Researcher: A histidine on one helix of our target, an ArsR family transcriptional regulator, meets both chains of the starting antibody Fv.

The target sequence is: MKPTDLTELKTNANVMAARLKMMSHPERLLMLCRMDEGEVSVTELVALTGLSQSSVSQHLAMLREEGVVTIRGEAQTRYYSLKDNVVRQIIHALCDICENSCE

The starting Fv is: VH: QVQLQQSGAELVRPGTSVKMSCKAAGYTLVGNTIGWIKQRPGHGLEWIGDINLDYGETNYNEKFKVKATLTADTSSVTAYMQLSSLTSEDSAIYYCTRLRRMSLAYWGQGTLVTVSA VL: DIVMTQSPSSLAMSVGQKVTLSCKSSQSVYDDNQNVNLLAWYQQKPGQSPKMLVYFADYRHSGVPDRFIGSGSGTDFTLTISSVQAEDLADYFCQQSLNGIITFGAGTKLELK

Backbone model:
């Protein structure tokens, strides 16, 4: 990453800020951490977050619209996966810190 | 800090069963899936299967579906593997691993199983 | 099952030399849904458990020295050790995990000259 002028630097900062905003909600962060482990059903995300199915679906729609997650259908089940490489790398860092941080 | 502590070595007779344990320390918010790996000299590494400690869901290598049974005790954060109908081919070191991102991120110290007449 | 082929089977090197280990899969290990290659590299020293070095083909695991570099895509993967140290003498295994099925290469043994 080598910004060459001030305009390019400001544009990159706006893109990165938008990514961080998508992760700033506690339940979305939890869902992203789970999707970092592999694909997951809406039913499992409901169980993980304790949110209603409609709330989980609304969060997933936001993430999908921004290109952060992708969806795969299998029979009558929809599976979500983490797609965005920038978000994946941030999530990897956060989850590793939580897992490896001291007492 | 994630650590996996496995039960001690086993010396057993052919035709019997053995059950070994893998206790996970350093609970994590997600990714509590324990995998089991067989290692024999000259045969490399073989994946047996994995189990989710939170829900008990299992995923088996077809080769080991009859040989191995994976169970979990969520309250003690312990995974178990039972091997049945033991033969000399089952003599190996068995590792438990913690899966992260579908990869074997952390490994136990191994349990040596020796099947001897 | 996806067959993982590693080469060479063994290699002798001097400290400070660059080492390149090859791993080839019988079919692509790229996961279209996650946009990553589901390939990992492990190091196993004598009498020890394996240790993960790299996952997703080129992501270095936490605490792994910078000299370990994973690369490749699809079916052809390499692990490069940019400047071998004495403590790097070990067996190295690659592993794929596409569709929840795990298979390993036979390994490459790295020795000092």
């Amino acid at each position: 990453m080598k910004p060459t002028d001030l305009t390019e630097l400001k544009t990159n900062a706006n893109v990165m800020a938008a990514r961080l905003k998508m992760m700033s909600h506690p339940e979305r962060l939890l869902m992203l951490c789970r999707m970092d482990e592999g694909e997951v059903s809406v039913t499992e995300l409901v169980a993980l977050t304790g949110l209603s199915q409609s709330s989980v679906s609304q969060h997933l729609a936001m993430l999908r619209e921004e290109g952060v997650v992708t969806i795969r259908g299998e029979a009558q089940t929809r599976y979500y996966s983490l797609k965005d490489n920038v978000v994946r790398q941030i999530i990897h860092a956060l989850c590793d810190i939580c897992e490896n941080s001291c007492e | 800090q994630v650590q996996l502590q496995q039960s001690g070595a086993e010396l057993v007779r052919p035709g019997t069963s053995v059950k070994m344990s893998c206790k996970a320390a350093g609970y994590t918010l997600v990714g509590n899936t324990i995998g089991w790996i067989k290692q024999r000299p000259g045969h490399g590494l073989e994946w047996i299967g994995d189990i989710n400690l939170d829900y008990g869901e299992t995923n088996y290598n077809e080769k080991f579906k009859v040989k191995a049974t994976l169970t979990a005790d969520t309250s003690s954060v312990t995974a178990y593997m039972q091997l049945s109908s033991l033969t000399s081919e089952d003599s190996a070191i068995y590792y438990c691993t913690r899966l992260r991102r579908m990869s074997l991120a952390y490994w136990g110290q191994g349990t040596l199983v020796t099947v001897s007449a | 099952d996806i067959v993982m082929t590693q080469s060479p089977s063994s290699l002798a090197m001097s400290v400070g030399q660059k080492v390149t280990l090859s791993c080839k899969s019988s079919q692509s290990v790229y996961d279209d849904n996650q946009n990553v290659n589901l390939l990992a590299w492990y190091q196993q020293k004598p009498g020890q458990s394996p240790k993960m070095l790299v996952y997703f083909a080129d992501y270095r695991h936490s605490g792994v020295p910078d000299r370990f570099i994973g690369s490749g895509s699809g079916t052809d993967f390499t692990l490069t050790i940019s400047s071998v140290q004495a403590e790097d003498l070990a067996d190295y295994f690659c592993q794929q995990s596409l569709n929840g099925i795990i298979t390993f290469g036979a390994g490459t043994k790295l020795e000092l000259k």

Modeller: That is His92. Numbering is sequential along each chain; H: and L: mark the heavy and light chains, and unprefixed residues are the target's. Structures and outcomes are computed, not measured, with binding judged from each variant's predicted interface. Every candidate is built on the template, our best design so far.

Researcher: How does H:Met102 to Gln, in CDR-H3, rank against the start?

Modeller: Far above it in predicted binding, and it becomes the template. Methionine only grazes Glu37, whereas glutamine packs against Gly38. L:Asn33 also gains a backbone hydrogen bond to Thr70, and L:Asn35 reaches Lys83. A polar amide may suit this acidic loop region better.

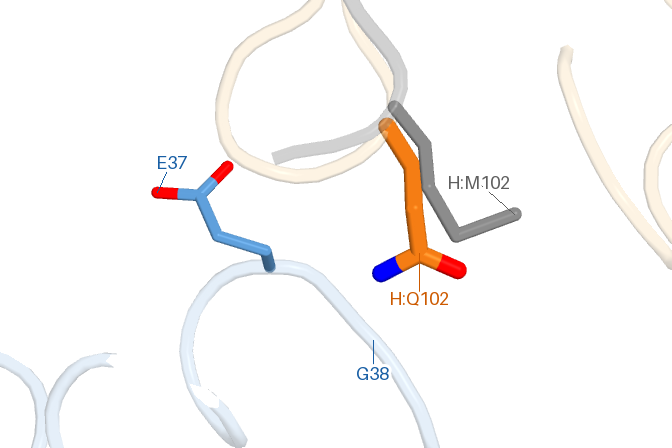
H:Met102 to Gln beside Glu37 and Gly38, with the old side chain gray, the new orange and target residues blue. These views use one predicted model apiece and draw its polar contacts as dashes; the description keeps to bonds found in a majority of the models.

Researcher: Would H:Gly31 to Arg with H:Asn52 to Asp compromise the hold?

Modeller: Unlikely; the predicted hold tightens, and both carry forward. Glycine hardly reaches Glu37, while arginine lies against it and Arg34, despite the latter's like charge. H:Asp52 comes near the similarly charged Glu44, and H:Tyr106 loses its hydrogen bond to Glu99. The added packing may outweigh those costs, but neither substitution is isolated.

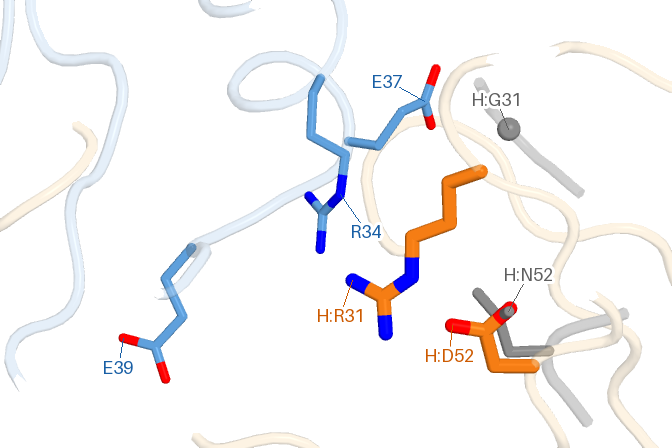
H:Gly31 to Arg and H:Asn52 to Asp, with Arg34, Glu37 and Glu39.

Researcher: Does H:Gln102 to Arg with L:Gln34 to Asp bind more or less avidly?

Modeller: Far less avidly, by prediction. Arginine gives up the Gly38 packing, and H:Val30 and H:Arg31 each lose some contact. L:Asp34 keeps the backbone bond to Arg88 and adds contacts with Gly38 and Glu39, yet those gains apparently cannot compensate.

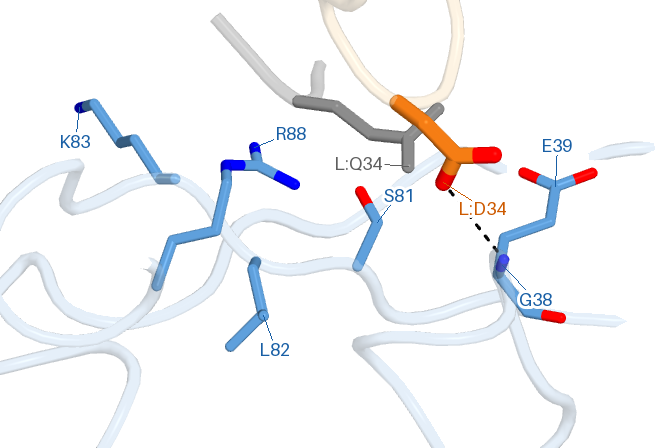
L:Gln34 to Asp among Gly38, Glu39, Lys83 and Arg88.

Researcher: Imagine H:Arg101 to His with L:Gln34 to Asn. How would affinity compare?

Modeller: Predicted affinity is much lower, with no reliable pose. In the template, H:Arg101 forms a salt bridge with Asp36 and hydrogen bonds to His92 and, through backbone, Glu37. Histidine is shorter and mostly neutral, though the shortened L:34 may also contribute.

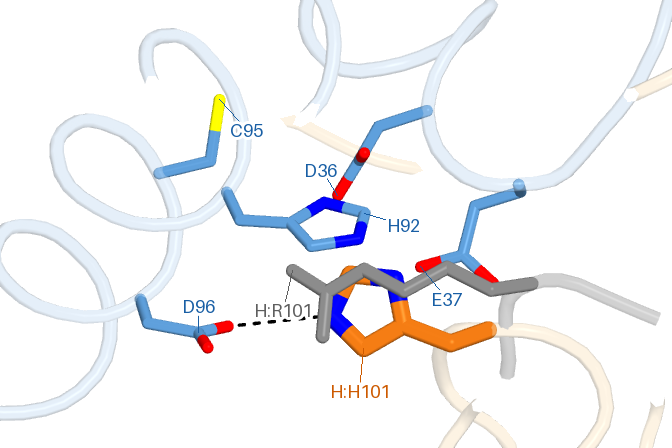
H:Arg101 to His near Asp36, Glu37 and His92.

Researcher: Were the binder to carry only H:Arg101 to Phe, how would it fare?

Modeller: Far worse in the prediction, again without a dependable pose. Phenylalanine offers bulk but neither charge for Asp36 nor a side-chain hydrogen bond for His92, which suggests this site needs polar chemistry.

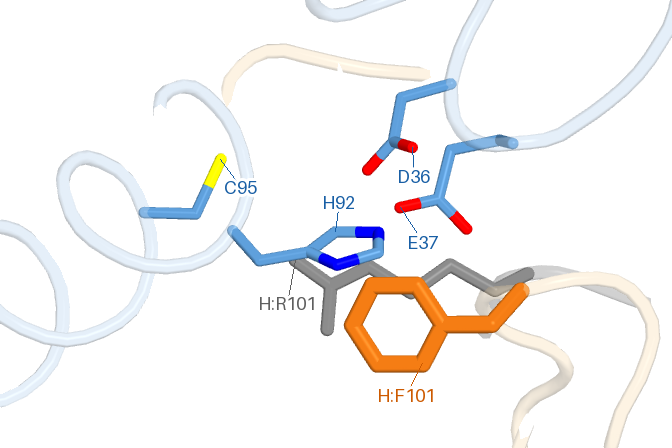
H:Arg101 to Phe near Asp36, Glu37 and His92.

Researcher: Where do H:Tyr106 to Asp, L:Asp32 to Tyr, L:Val36 to Tyr and L:Tyr55 to Leu rank together?

Modeller: Far below the template in modelled binding, with the pose uncertain. They remove the acid pairing with Lys83, enlarge the valine against Arg88, and replace the framework tyrosine bonded to His92. H:Tyr106 has no steady contact to lose. The blame cannot be divided.

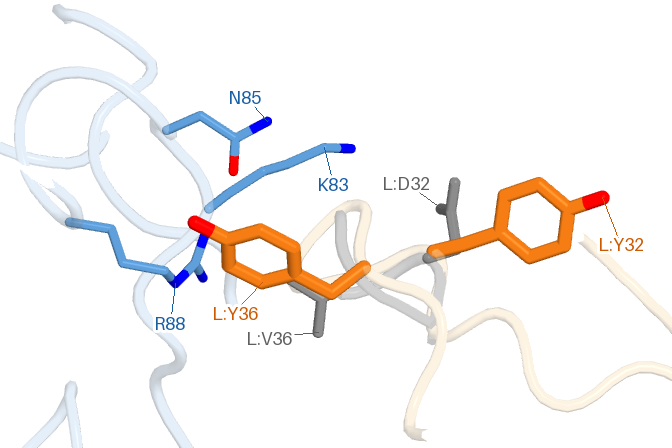
L:Val36 to Tyr and L:Asp32 to Tyr, laid onto the template's pose near Lys83, Asn85 and Arg88.

Researcher: Would H:Thr33 to Val, H:Tyr55 to Phe, H:Glu57 to Thr and L:Asp32 to Glu loosen the grip?

Modeller: No, the computed grip tightens, making this the template. The contacts do not explain why. H:33 and H:57 make no steady contact before or after, H:Phe55 rests on Glu44 as tyrosine does, and L:Glu32 loses the salt bridge and backbone bond to Lys83.

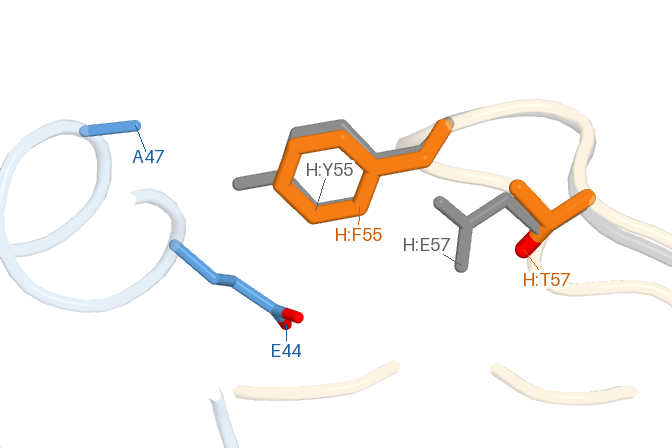
H:Tyr55 to Phe and H:Glu57 to Thr, with Glu44 and Ala47.

Researcher: Is L:Gln34 to Asn alone more or less avid?

Modeller: Much less avid, as modelled. Its backbone bond to Arg88 survives, but neighbouring L:Asn33 loses its bond to Thr70. Removing one methylene may unsettle CDR-L1, so this substitution could also matter in its earlier pairing with histidine.

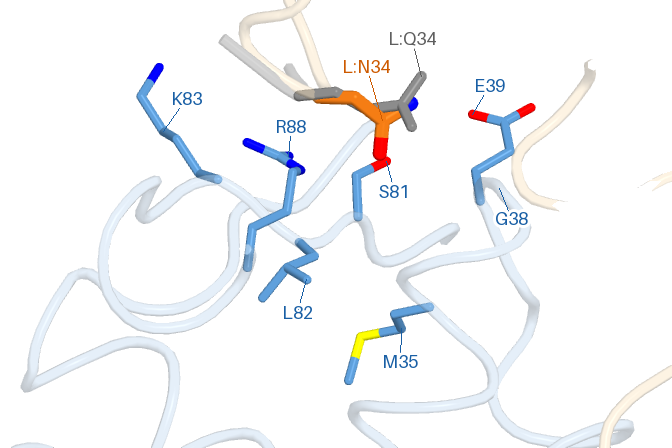
L:Gln34 to Asn among Gly38, Ser81, Lys83 and Arg88.

Researcher: Suppose we make H:Arg31 to Ser and H:Gln102 to Gly. What happens to affinity?

Modeller: The prediction falls sharply, and no convincing pose emerges. In the template, H:Arg31 packs against Arg34 and Glu37 and bonds to the Glu37 backbone, while H:Gln102 meets Gly38. Shrinking both probably strips support from this stretch.

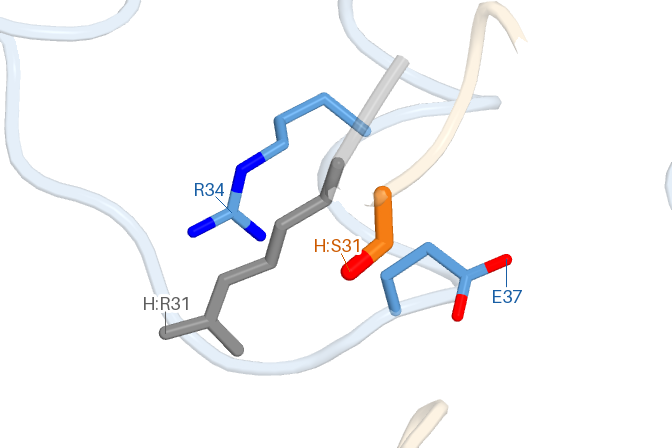
H:Arg31 to Ser, laid onto the template's pose beside Arg34 and Glu37.

Researcher: How would the binder fare with H:Arg101 to Met?

Modeller: Likely worse, according to the prediction. Methionine keeps the backbone bond to Glu37 but loses Asp36 and His92, and new contacts from H:Gln102 and L:Asn35 do not make up for that. A long, flexible chain seems insufficient without arginine's charged tip.

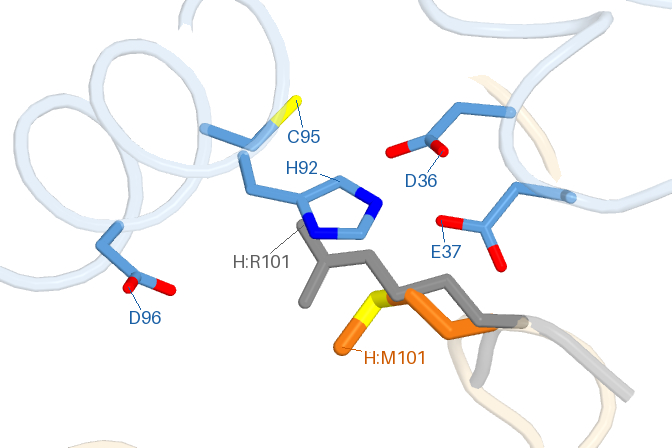
H:Arg101 to Met near Asp36, Glu37 and His92.

Researcher: How should H:Gly56 to Leu with L:Leu98 to Ile be ranked?

Modeller: About level in predicted binding, so the template stays. These CDR-H2 and CDR-L3 positions have no steady target contact in either form, which fits the lack of change.

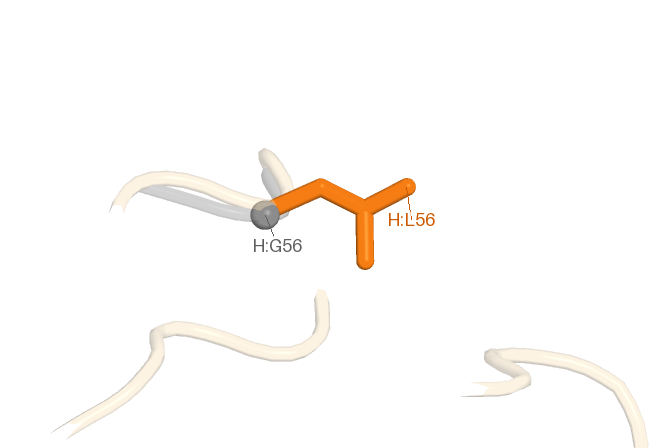
H:Gly56 to Leu, with no target residue close enough to draw.

Researcher: Would H:Val30 to Ser, H:Leu99 to Ile, H:Arg101 to Gly and L:Asn33 to Ala compromise the hold?

Modeller: Yes, severely in the model, leaving no trustworthy pose. H:Val30 normally packs against Cys33 and Arg34, H:Leu99 brushes Glu37, and L:Asn33 bonds to Thr70. Losing H:Arg101 is a plausible cause given its single substitutions, though the others may contribute.

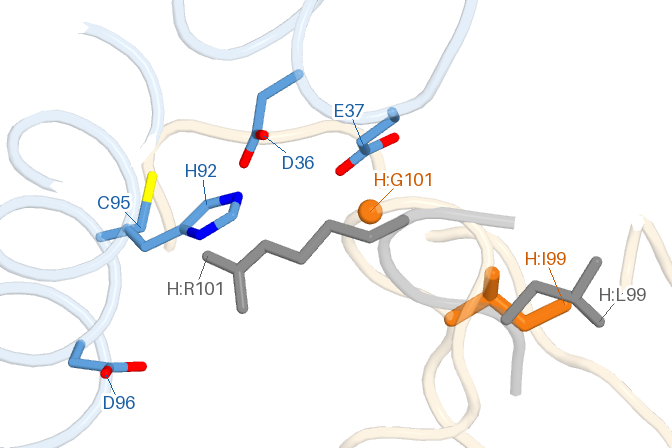
H:Arg101 to Gly and H:Leu99 to Ile near Asp36, Glu37 and His92.

Researcher: What of avidity with H:Tyr27 to Arg, H:Leu29 to Ser, H:Arg31 to Glu and L:Tyr59 to Phe?

Modeller: The predicted hold is far weaker. H:Glu31 gains a salt bridge with Arg34 but puts negative charge beside Glu37. H:27 loses its packing on Glu99 and Glu103, H:29 remains marginal, and L:59 trades Arg88 for Gln89. Contacts with Gly38, Thr70 and Lys83 also vanish, so the new bridge comes amid broad losses.

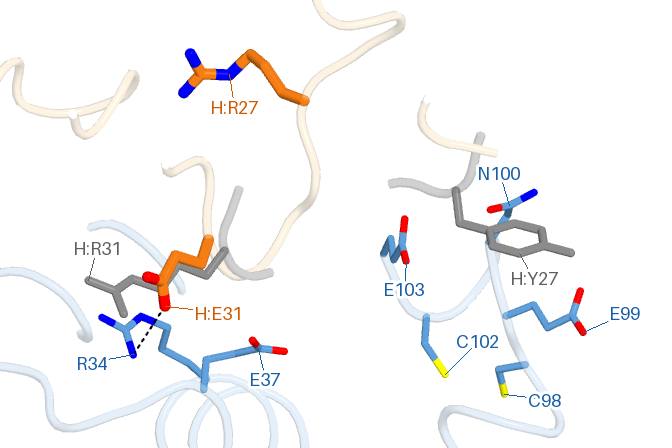
H:Arg31 to Glu and H:Tyr27 to Arg, with Arg34, Glu37, Glu99 and Glu103.

Researcher: Imagine H:Thr28 to Val, H:Arg31 to Ser, L:Gln34 to Arg and L:Asn99 to Gly. How does affinity compare?

Modeller: It is predicted to be lower. L:Arg34 keeps the Arg88 bond and reaches Ser81 and the Asp36 backbone. However, H:Ser31 retains only the Glu37 packing, and H:Gln102 leaves Gly38, losses that may outweigh the gains. H:28 and L:99 stay out of steady contact.

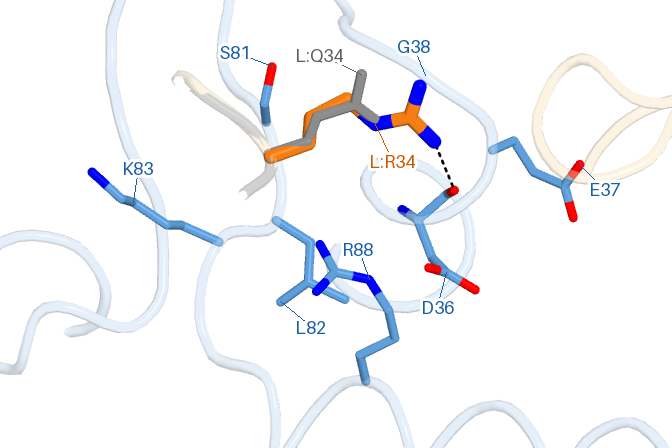
L:Gln34 to Arg among Asp36, Gly38, Ser81 and Arg88.

Researcher: How would it fare carrying H:Arg100 to His, H:Arg101 to Lys, L:Phe56 to Ser and L:Tyr59 to Lys?

Modeller: Far worse by prediction, with no credible pose. H:Arg100 normally forms salt bridges with Glu37 and Glu99, and the CDR-L2 rings cover Arg88, with L:Tyr59 also against His92. Lysine preserves the charge at H:101, but these companions prevent judging it separately.

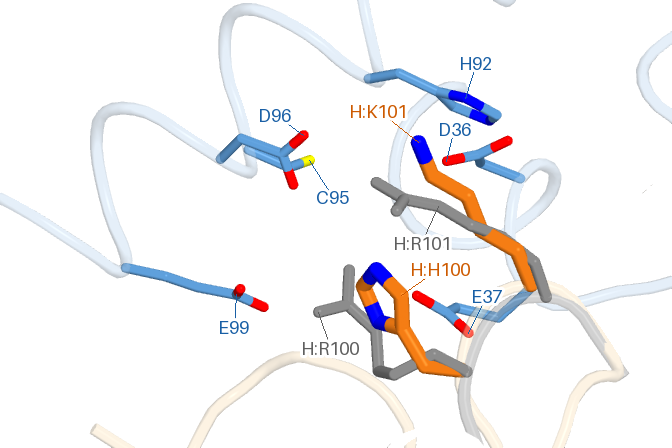
H:Arg101 to Lys and H:Arg100 to His, laid onto the template's pose near Asp36, Glu37, His92 and Glu99.

Researcher: Which design comes out best overall?

Modeller: The seventh candidate, with a confidently modelled interface and predicted binding far above the start. It carries H:Arg31, H:Val33, H:Asp52, H:Phe55, H:Thr57, H:Gln102 and L:Glu32.

Its sequence is: VH: QVQLQQSGAELVRPGTSVKMSCKAAGYTLVRNVIGWIKQRPGHGLEWIGDIDLDFGTTNYNEKFKVKATLTADTSSVTAYMQLSSLTSEDSAIYYCTRLRRQSLAYWGQGTLVTVSA VL: DIVMTQSPSSLAMSVGQKVTLSCKSSQSVYDENQNVNLLAWYQQKPGQSPKMLVYFADYRHSGVPDRFIGSGSGTDFTLTISSVQAEDLADYFCQQSLNGIITFGAGTKLELK

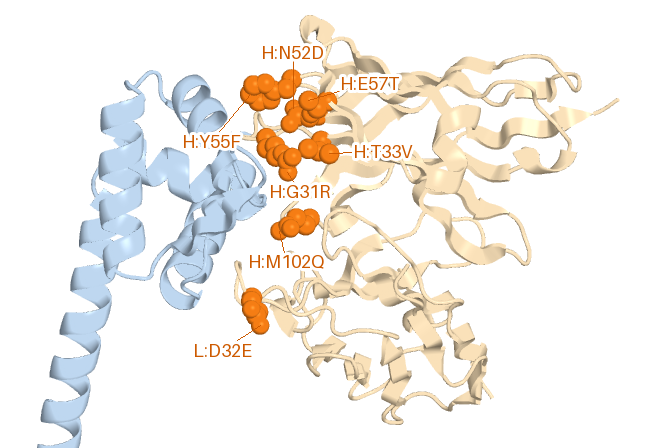
The final complex, with the target pale blue, the binder pale orange and side chains differing from the start as orange spheres.

Researcher: What does this target want from a binder?

Modeller: The predictions favor CDR-H3 arginines facing its acids: H:Arg101 at Asp36 and His92 and, on less direct evidence, H:Arg100 at Glu37 and Glu99. Single substitutions also support glutamine at H:102, against Gly38, and at L:34, beside Arg88. The best design adds H:Arg31 and H:Val30 against Arg34, and light-chain aromatics at L:55, L:56 and L:59 around Arg88 and His92, though these are tested only in groups.

The predictions argue against hydrophobic replacements for H:Arg101, shortening L:Gln34, and stripping several contacting side chains together. They also caution against trusting a new salt bridge or hydrogen bond when established contacts disappear around it.